Designing a minibinder against a DUF4936 family protein

The surface that the binder covered on its target, a DUF4936 family protein from Oxalobacteraceae, was made of beta strands and neighbouring loops. It combined a hydrophobic patch of tyrosine, methionine and phenylalanine with basic, acidic and other polar side chains.

Target sequence: MDLYIYYRVATERAPQLAHTVTAMQAELSRRHQVASALKRRPEVKDGHHTWMEVYLDIPDDFTTHVAQAALKSGADTLIEGQRHAELFISESSTSGSSCA

Starting binder, 88 residues: GKQETADRLEREVDEFRRELESGEKTFEEMRHSFYDLLDDDQDLIDAIEAALARNSENREELERILRKAKMVRRMLMGYWIGYEKENQ

Predicted starting complex, target first:
């Protein structure tokens, strides 16, 4: 089970967001043994970029742990709007079937 | 309206899938398309959820459109995740 979290960030907030989320992800990785990544679209749209947090092979309740970590670190205060989360089964997304 | 937007996004995500399978476009072009579609679909979801929070008279219709927009988002994400893993 993989977790994808995305949101918009104003360009002036990018360094602070990257620092905050990278530190948060390092702590989550140590506690839960979860590989993670932080990505951003290259293009600016209306003064913002869309960012994507990726967490691979997550344990049960990890989505709750990420949400709590985002609140504790203040990452949720650095974004426009809400953190949007999606869960995927790793194998079905790569097996070539387009059906859900 | 919101229904027309959902139907358009569904068609565009299906075209996105076909473009991924064809291999005609670069990774950067597909990434650009992915994020544009993701942003547009999320804007629709946010607008529907805001309308539902206001206790709109069209609740049943809005909930149906919301389910479709969320399904389209899942399909888009699934296509992109598979593609990105293969091209890293």
């Amino acid at each position: 089970m993989d977790l994808y979290i995305y949101y918009r960030v104003a360009t002036e907030r990018a360094p602070q967001l990257a620092h905050t989320v990278t530190a948060m992800q390092a702590e989550l990785s140590r506690r839960h043994q979860v590989a993670s990544a932080l990505k951003r679209r290259p293009e600016v749209k209306d003064g913002h970029h869309t960012w994507m947090e990726v967490y691979l092979d997550i344990p049960d309740d990890f989505t709750t742990h990420v949400a709590q970590a985002a609140l504790k670190s203040g990452a949720d205060t650095l974004i426009e709007g809400q953190r949007h989360a999606e869960l995927f089964i790793s194998e079905s997304s790569t097996s070539g079937s387009s059906c859900a | 309206g919101k229904q027309e937007t959902a139907d358009r996004l569904e068609r565009e995500v299906d075209e996105f899938r076909r473009e991924l399978e064809s291999g005609e476009k670069t990774f950067e072009e597909m990434r650009h398309s992915f994020y544009d579609l993701l942003d547009d679909d999320q804007d629709l979801i946010d607008a529907i959820e805001a309308a539902l929070a206001r206790n709109s008279e069209n609740r049943e219709e809005l909930e149906r459109i919301l389910r479709k927009a969320k399904m389209v988002r899942r399909m888009l994400m699934g296509y992109w995740i598979g593609y990105e893993k293969e091209n890293q």

The binder's second helix lay against target residues including Arg8, Arg41, Lys45 and His84, while its third helix met the target's Tyr4, Met52, Glu86 and Phe88. All structures and outcomes were computed, and none was checked by experiment. Each trial made substitutions in the best design so far, called the reference.

1. The first trial combined E84A and K85L in the third helix. Binder Glu84 had formed a salt bridge with target Lys39, whereas binder Lys85 had no steady partner. Against the target, the variant was predicted to perform far worse than the reference. It could not be placed reliably. Losing the salt bridge may have mattered, but the substitutions were not tested separately.

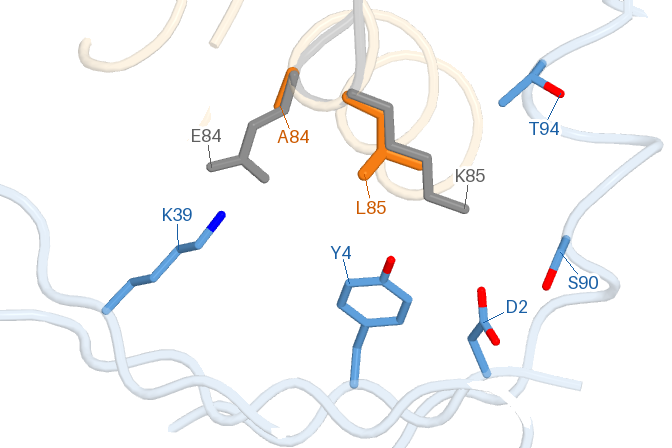
E84A and K85L overlaid on the reference pose, with old side chains gray, new ones orange, and target residues including Tyr4 and Lys39 blue. Dashes in these pictures mark polar contacts in a single prediction; only those that persist from model to model count as bonds in the text.

2. D39N came with R74K. Binder Asp39 had paired with target Arg8 and Arg41 and hydrogen-bonded to Thr50; binder Arg74 had engaged target Glu86 and the Leu87 backbone. After these substitutions, the binder was expected to bind far more loosely. No dependable pose emerged. Both changes looked conservative, but together they may have disturbed polar anchors on both helices.

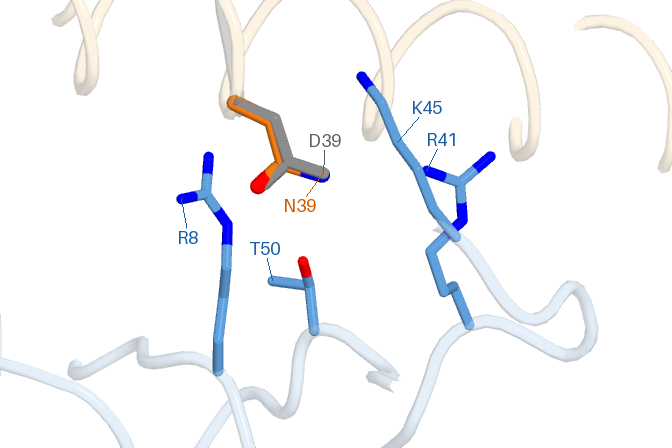
D39N overlaid on the reference pose, near target Arg8, Arg41, Lys45 and Thr50.

3. Y35E and Q42V altered the second helix. Binder Tyr35 had rested against target Arg41 and Thr50, and binder Gln42 had hydrogen-bonded to target Tyr6 and His84. The predicted outcome for engagement of the target was a large loss. The binder's placement became uncertain. Perhaps glutamate, despite its favorable charge, could not replace a broad aromatic ring, though valine may also have contributed.

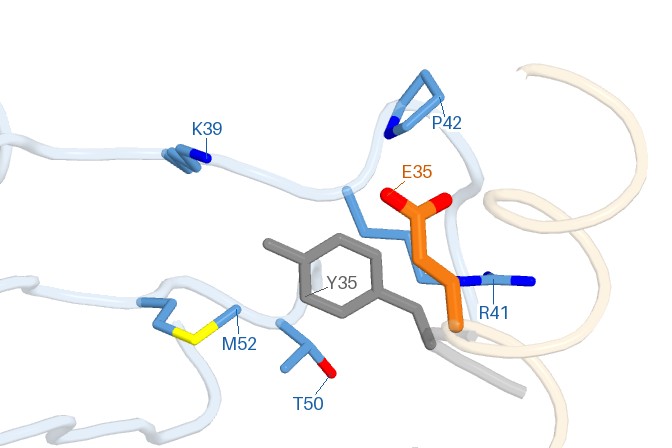
Y35E beside target Arg41, Pro42, Thr50 and Met52.

4. M77I was tried alone. Binder Met77, in the third helix, had nestled among target Tyr4, Met52 and Phe88. The variant was computed to perform far worse than the reference. It had no convincing pose. Isoleucine is also hydrophobic, but it is shorter and branches near the backbone, so this patch probably required methionine's reach and flexibility.

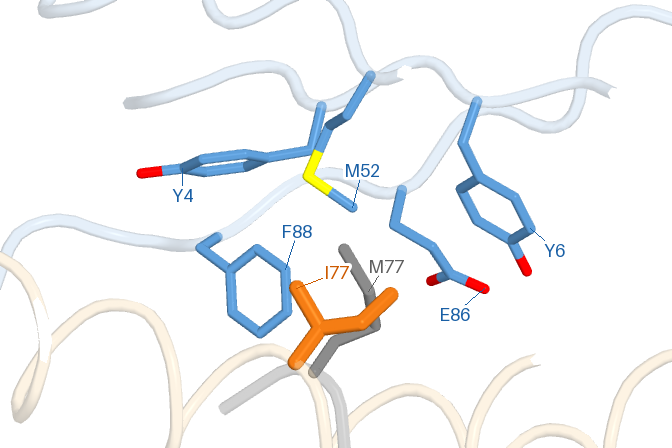
M77I among target Tyr4, Tyr6, Met52 and Phe88.

5. Q42A was paired with R74H. Binder Gln42 had lain against target Tyr6 and His84, and binder Arg74 had formed a salt bridge with target Glu86. After the pair, the binder was predicted to bind far more tightly, and it became the reference. Ala42 touched target His84, while His74 hydrogen-bonded to target Glu86 and leaned on Phe88. Binder Asp46 gained hydrogen bonds to target Gln82 and His84, and binder Glu49 to Gln82, although binder Asp39 lost its salt bridge to target Arg8. The shorter side chains may have let the helices settle differently.

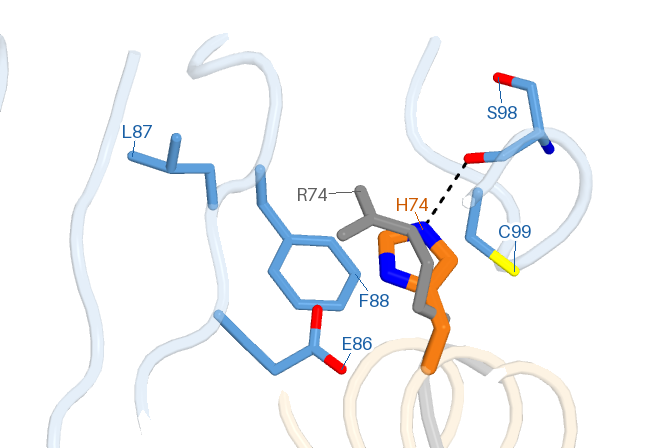
R74H beside target Glu86, Leu87 and Phe88.

6. D36E and D40N changed acidic residues of the second helix. Binder Asp36 had formed salt bridges with target Arg41 and Lys45, and binder Asp40 with that same lysine. The modelled outcome for engagement was a loss. Glu36 kept its bridges, but Asn40 only grazed target Lys45, and binder His32 lost its hydrogen bond to target Arg41. Removing negative charge beside this basic loop was a plausible cause.

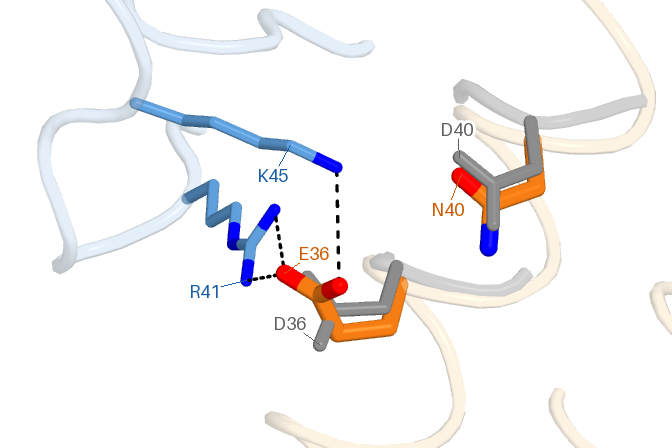
D36E and D40N facing target Arg41 and Lys45.

7. D39F accompanied H74R. Binder Asp39 had engaged target Arg41 and Thr50, and binder His74 had met target Glu86 and Phe88. Against the target, this variant was expected to perform far worse than the reference. Its binding position was unresolved. A bulky nonpolar ring may have suited the basic patch poorly, and restoring arginine may have carried its own cost.

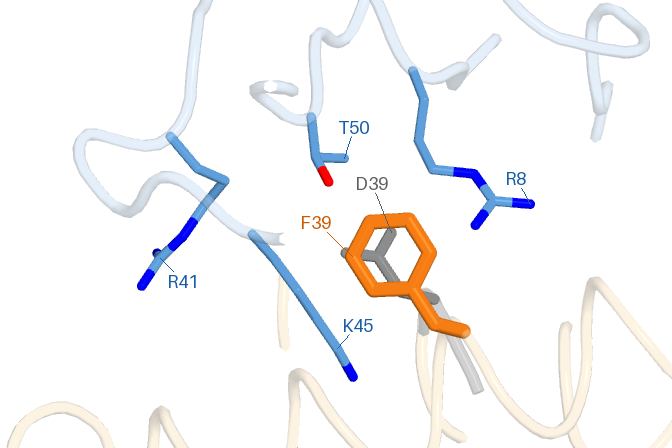
D39F near target Arg8, Arg41, Lys45 and Thr50.

8. R31E and D36L lay in the second helix, where Arg31 had touched target Pro42 and Asp36 had paired with target Arg41 and Lys45. After both substitutions, the binder was predicted to bind much more loosely. No trustworthy complex resulted. Leucine cannot form salt bridges, which offered one explanation, but the charge reversal at position 31 could not be excluded.

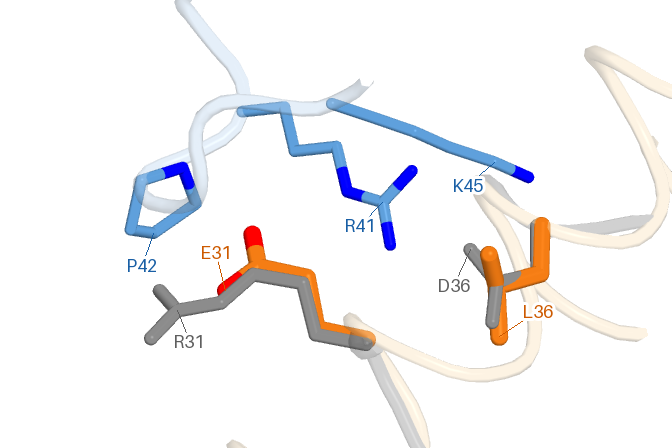
R31E and D36L overlaid on the reference pose, near target Arg41, Pro42 and Lys45.

9. R31K was combined with E49R. Binder Arg31 had contacted target Pro42, and binder Glu49, farther along the helix, had hydrogen-bonded to target Gln82. The computed outcome for engagement was a large loss. Both new residues kept those contacts. Binder His32 gained a hydrogen bond to target Glu43, while binder Asp46 lost its bond to target Gln82. These modest shifts did not explain so large a drop.

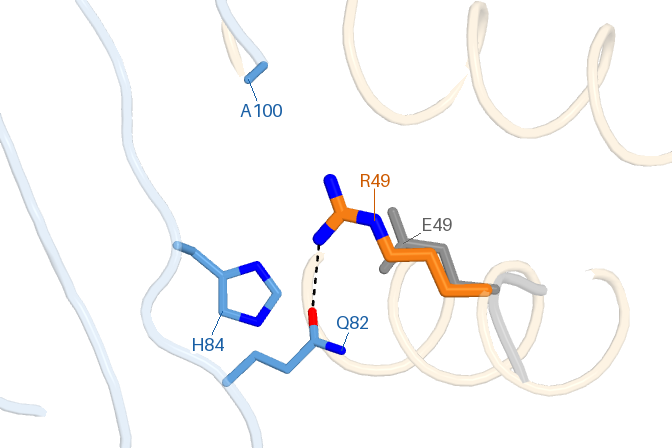
E49R beside target Gln82 and His84.

10. R73K and G82A changed the third helix. Binder Arg73 had touched target Tyr6 and formed a salt bridge with Glu86; binder Gly82 had no lasting target contact. The variant was predicted to perform better than the reference and replaced it. Lys73 kept arginine's partners, and Ala82 still had none. Binder Ile45 now reached target His84, and binder Met77 reached target Glu86. Alanine may have steadied the helix, or lysine may have fitted more easily.

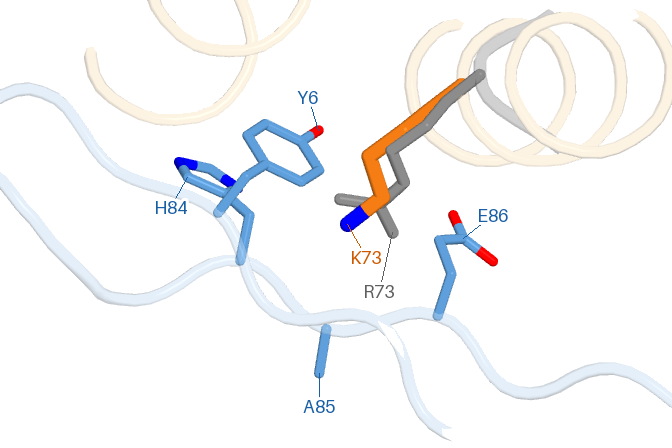
R73K near target Tyr6, His84 and Glu86.

11. H74R was next tried alone. Binder His74 had hydrogen-bonded to target Glu86 and lain against both Glu86 and Phe88. After H74R, the binder was expected to bind far more loosely. Arg74 retained only the contact with target Phe88, and binder Met77 also lost touch with target Glu86. This isolated comparison suggested that histidine's compact ring placed its polar atoms better than arginine's long chain did.

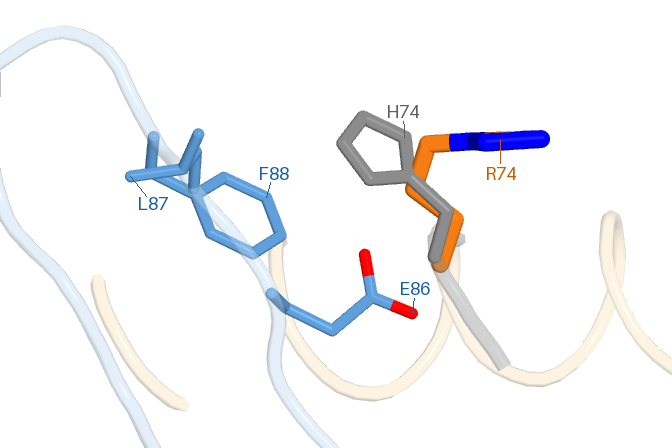
H74R beside target Glu86, Leu87 and Phe88.

12. H74F came with M77W. Binder His74 and Met77 had both touched target Glu86 and Phe88, with the methionine also reaching target Met52. The predicted outcome for engagement was a large loss. The variant found no reliable orientation. Phenylalanine lacks histidine's hydrogen-bonding nitrogens, and tryptophan may have crowded the hydrophobic patch; either could have been responsible.

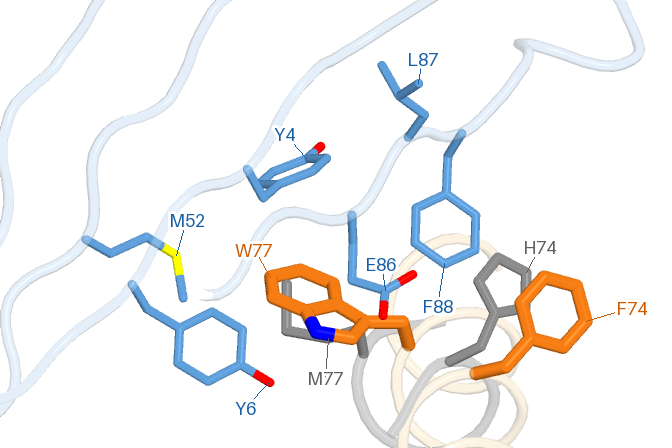
H74F and M77W near target Tyr4, Met52, Glu86 and Phe88.

13. H74K replaced the binder ring that had sat against target Glu86 and Phe88. Against the target, the variant was computed to perform worse than the reference. Lys74 touched both, forming a salt bridge with target Glu86 and a hydrogen bond to the Leu87 backbone, but binder Met77 lost contact with that glutamate. Complementary charge apparently did not make up for histidine's fit.

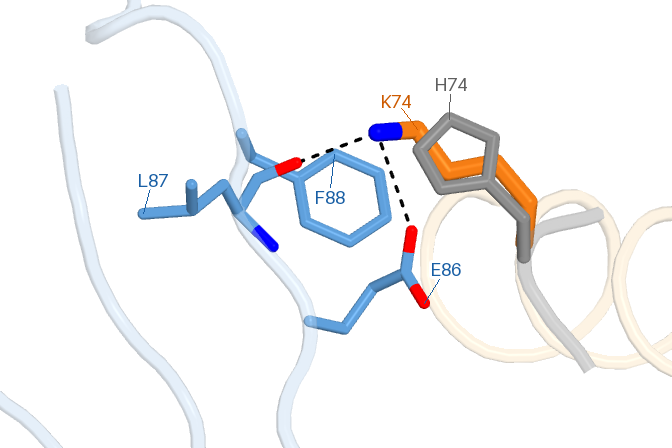
H74K beside target Glu86, Leu87 and Phe88.

14. I45Y was tried together with H74K. Binder Ile45 had rested on target His84, and binder His74 on target Glu86 and Phe88. After the pair, the binder was predicted to bind more loosely. Tyr45 merely brushed target Gln82 and His84, while Lys74 met target Phe88 and the Leu87 backbone without engaging Glu86. Since H74K alone had also lost ground, tyrosine's effect remained unclear.

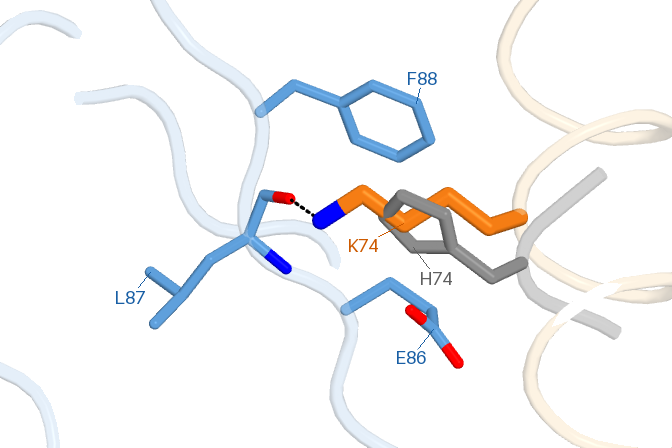
H74K in the paired variant, near target Glu86, Leu87 and Phe88.

15. K73S shortened binder Lys73, which had touched target Tyr6 and formed a salt bridge with Glu86. The modelled outcome for engagement was an improvement, and the variant became the reference. Ser73 hydrogen-bonded to both target residues. Binder Arg31 gained a salt bridge with target Glu43, while binder His32 lost its hydrogen bond to target Arg41. A small hydroxyl group seemed to suit this spot better than a long, charged chain.

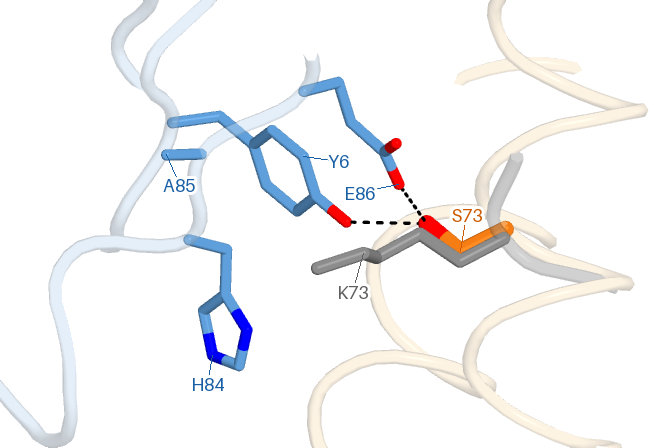
K73S near target Tyr6, His84 and Glu86.

16. L38Q and D46P altered the second helix. Binder Leu38 had lain against target Tyr6, and binder Asp46 had hydrogen-bonded to target Gln82 and His84. The variant was predicted to perform far worse than the reference. Its contacts could not be assigned with confidence. Glutamine may have weakened hydrophobic packing, while proline removed the carboxylate and may have distorted the helix.

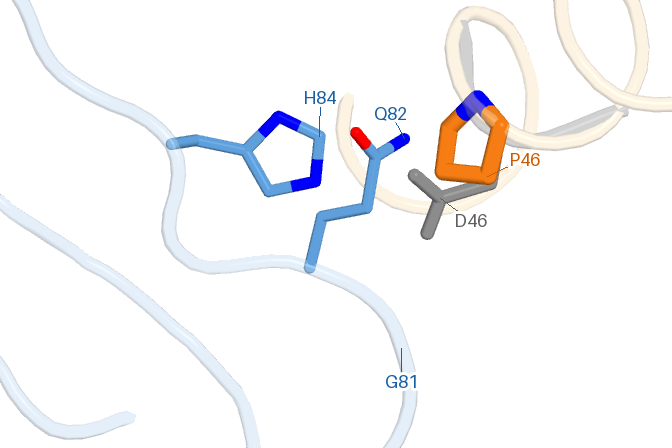
D46P overlaid on the reference pose, near target Gly81, Gln82 and His84.

17. H32S was paired with D39N. By now binder His32 only skimmed target Glu43, and binder Asp39 had little contact with target Arg8, Lys45 and Thr50. After these substitutions, the binder was expected to bind more tightly, and both were carried forward. Ser32 hydrogen-bonded to target Arg41, including through backbone, while Asn39 lay against target Arg8 and hydrogen-bonded to Thr50. Firmer polar contacts probably helped. The contrast with trial 2 suggested that the loss there reflected R74K or the different background.

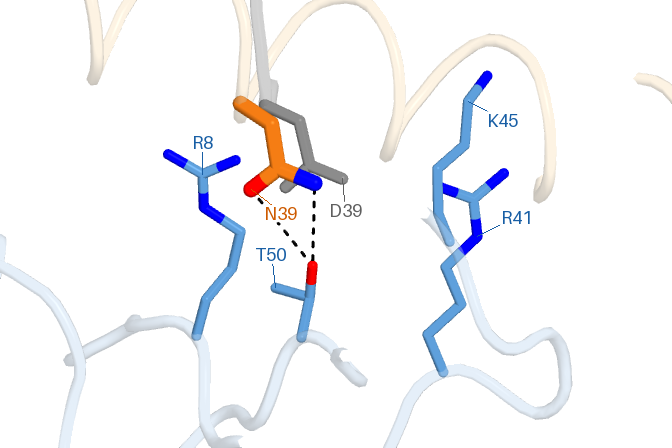
D39N among target Arg8, Arg41, Lys45 and Thr50.

18. R31I came with N39R. Binder Arg31 had touched target Pro42, and binder Asn39 had engaged target Arg8 and Thr50. The predicted outcome for engagement was a large loss. Ile31 lay against target Arg41. Arg39 hydrogen-bonded to the backbone of target Lys45 and paired with the target's Asp46, but sat close to target Arg8. Repulsion between these arginines may have outweighed the new contacts, although R31I was not tested alone.

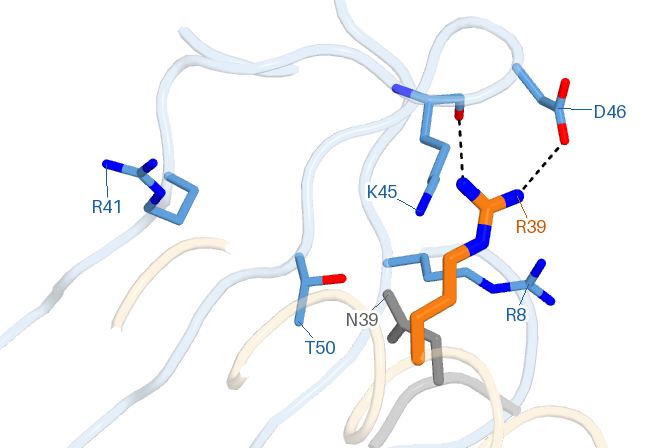
N39R near target Arg8, Lys45, Asp46 and Thr50.

The best design overall came from trial 17 and differed from the start by H32S, D39N, Q42A, R73S, R74H and G82A. It was predicted to engage the target far better than the starting binder, with a confidently modelled interface.

Final sequence: GKQETADRLEREVDEFRRELESGEKTFEEMRSSFYDLLNDDADLIDAIEAALARNSENREELERILRKAKMVSHMLMGYWIAYEKENQ

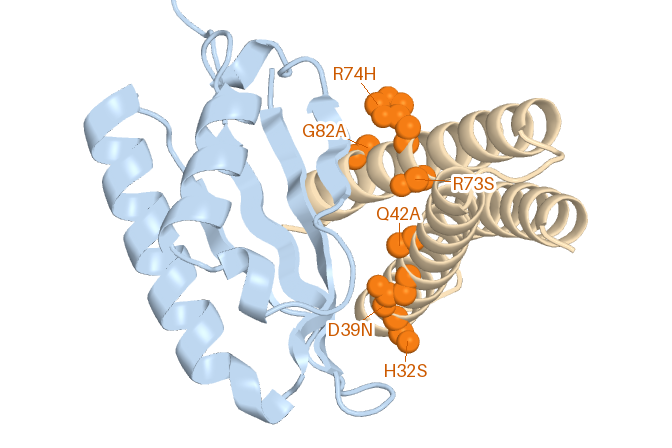
The final complex, with the target pale blue, the binder pale orange, and side chains that differ from the start as orange spheres.

On the binder's third helix, the predictions favored flexible, hydrophobic Met77 against target Tyr6, Met52 and Phe88, with binder Ile81 covering target Tyr4 and Phe88. Around target Glu86 they preferred compact hydrogen-bonding side chains, binder Ser73 and His74. Single substitutions supported the choices at 73, 74 and 77.

On the second helix, the evidence came from paired substitutions and was less specific. Favored designs kept binder Phe34, Tyr35 and Leu38 for packing. They met target Arg8, Arg41 and Lys45 with the binder's acidic Asp36 and Asp43 and neutral, polar Ser32 and Asn39. Binder Ala42 and Ile45 rested on target His84, while binder Asp46 and Glu49 hydrogen-bonded to target Gln82.

The predictions disfavored isoleucine at binder position 77 and long basic side chains at 74. With less certainty, they also argued against tryptophan at 77, bulky residues at 39, proline at 46, and removing the acids at 36, 40 or 49.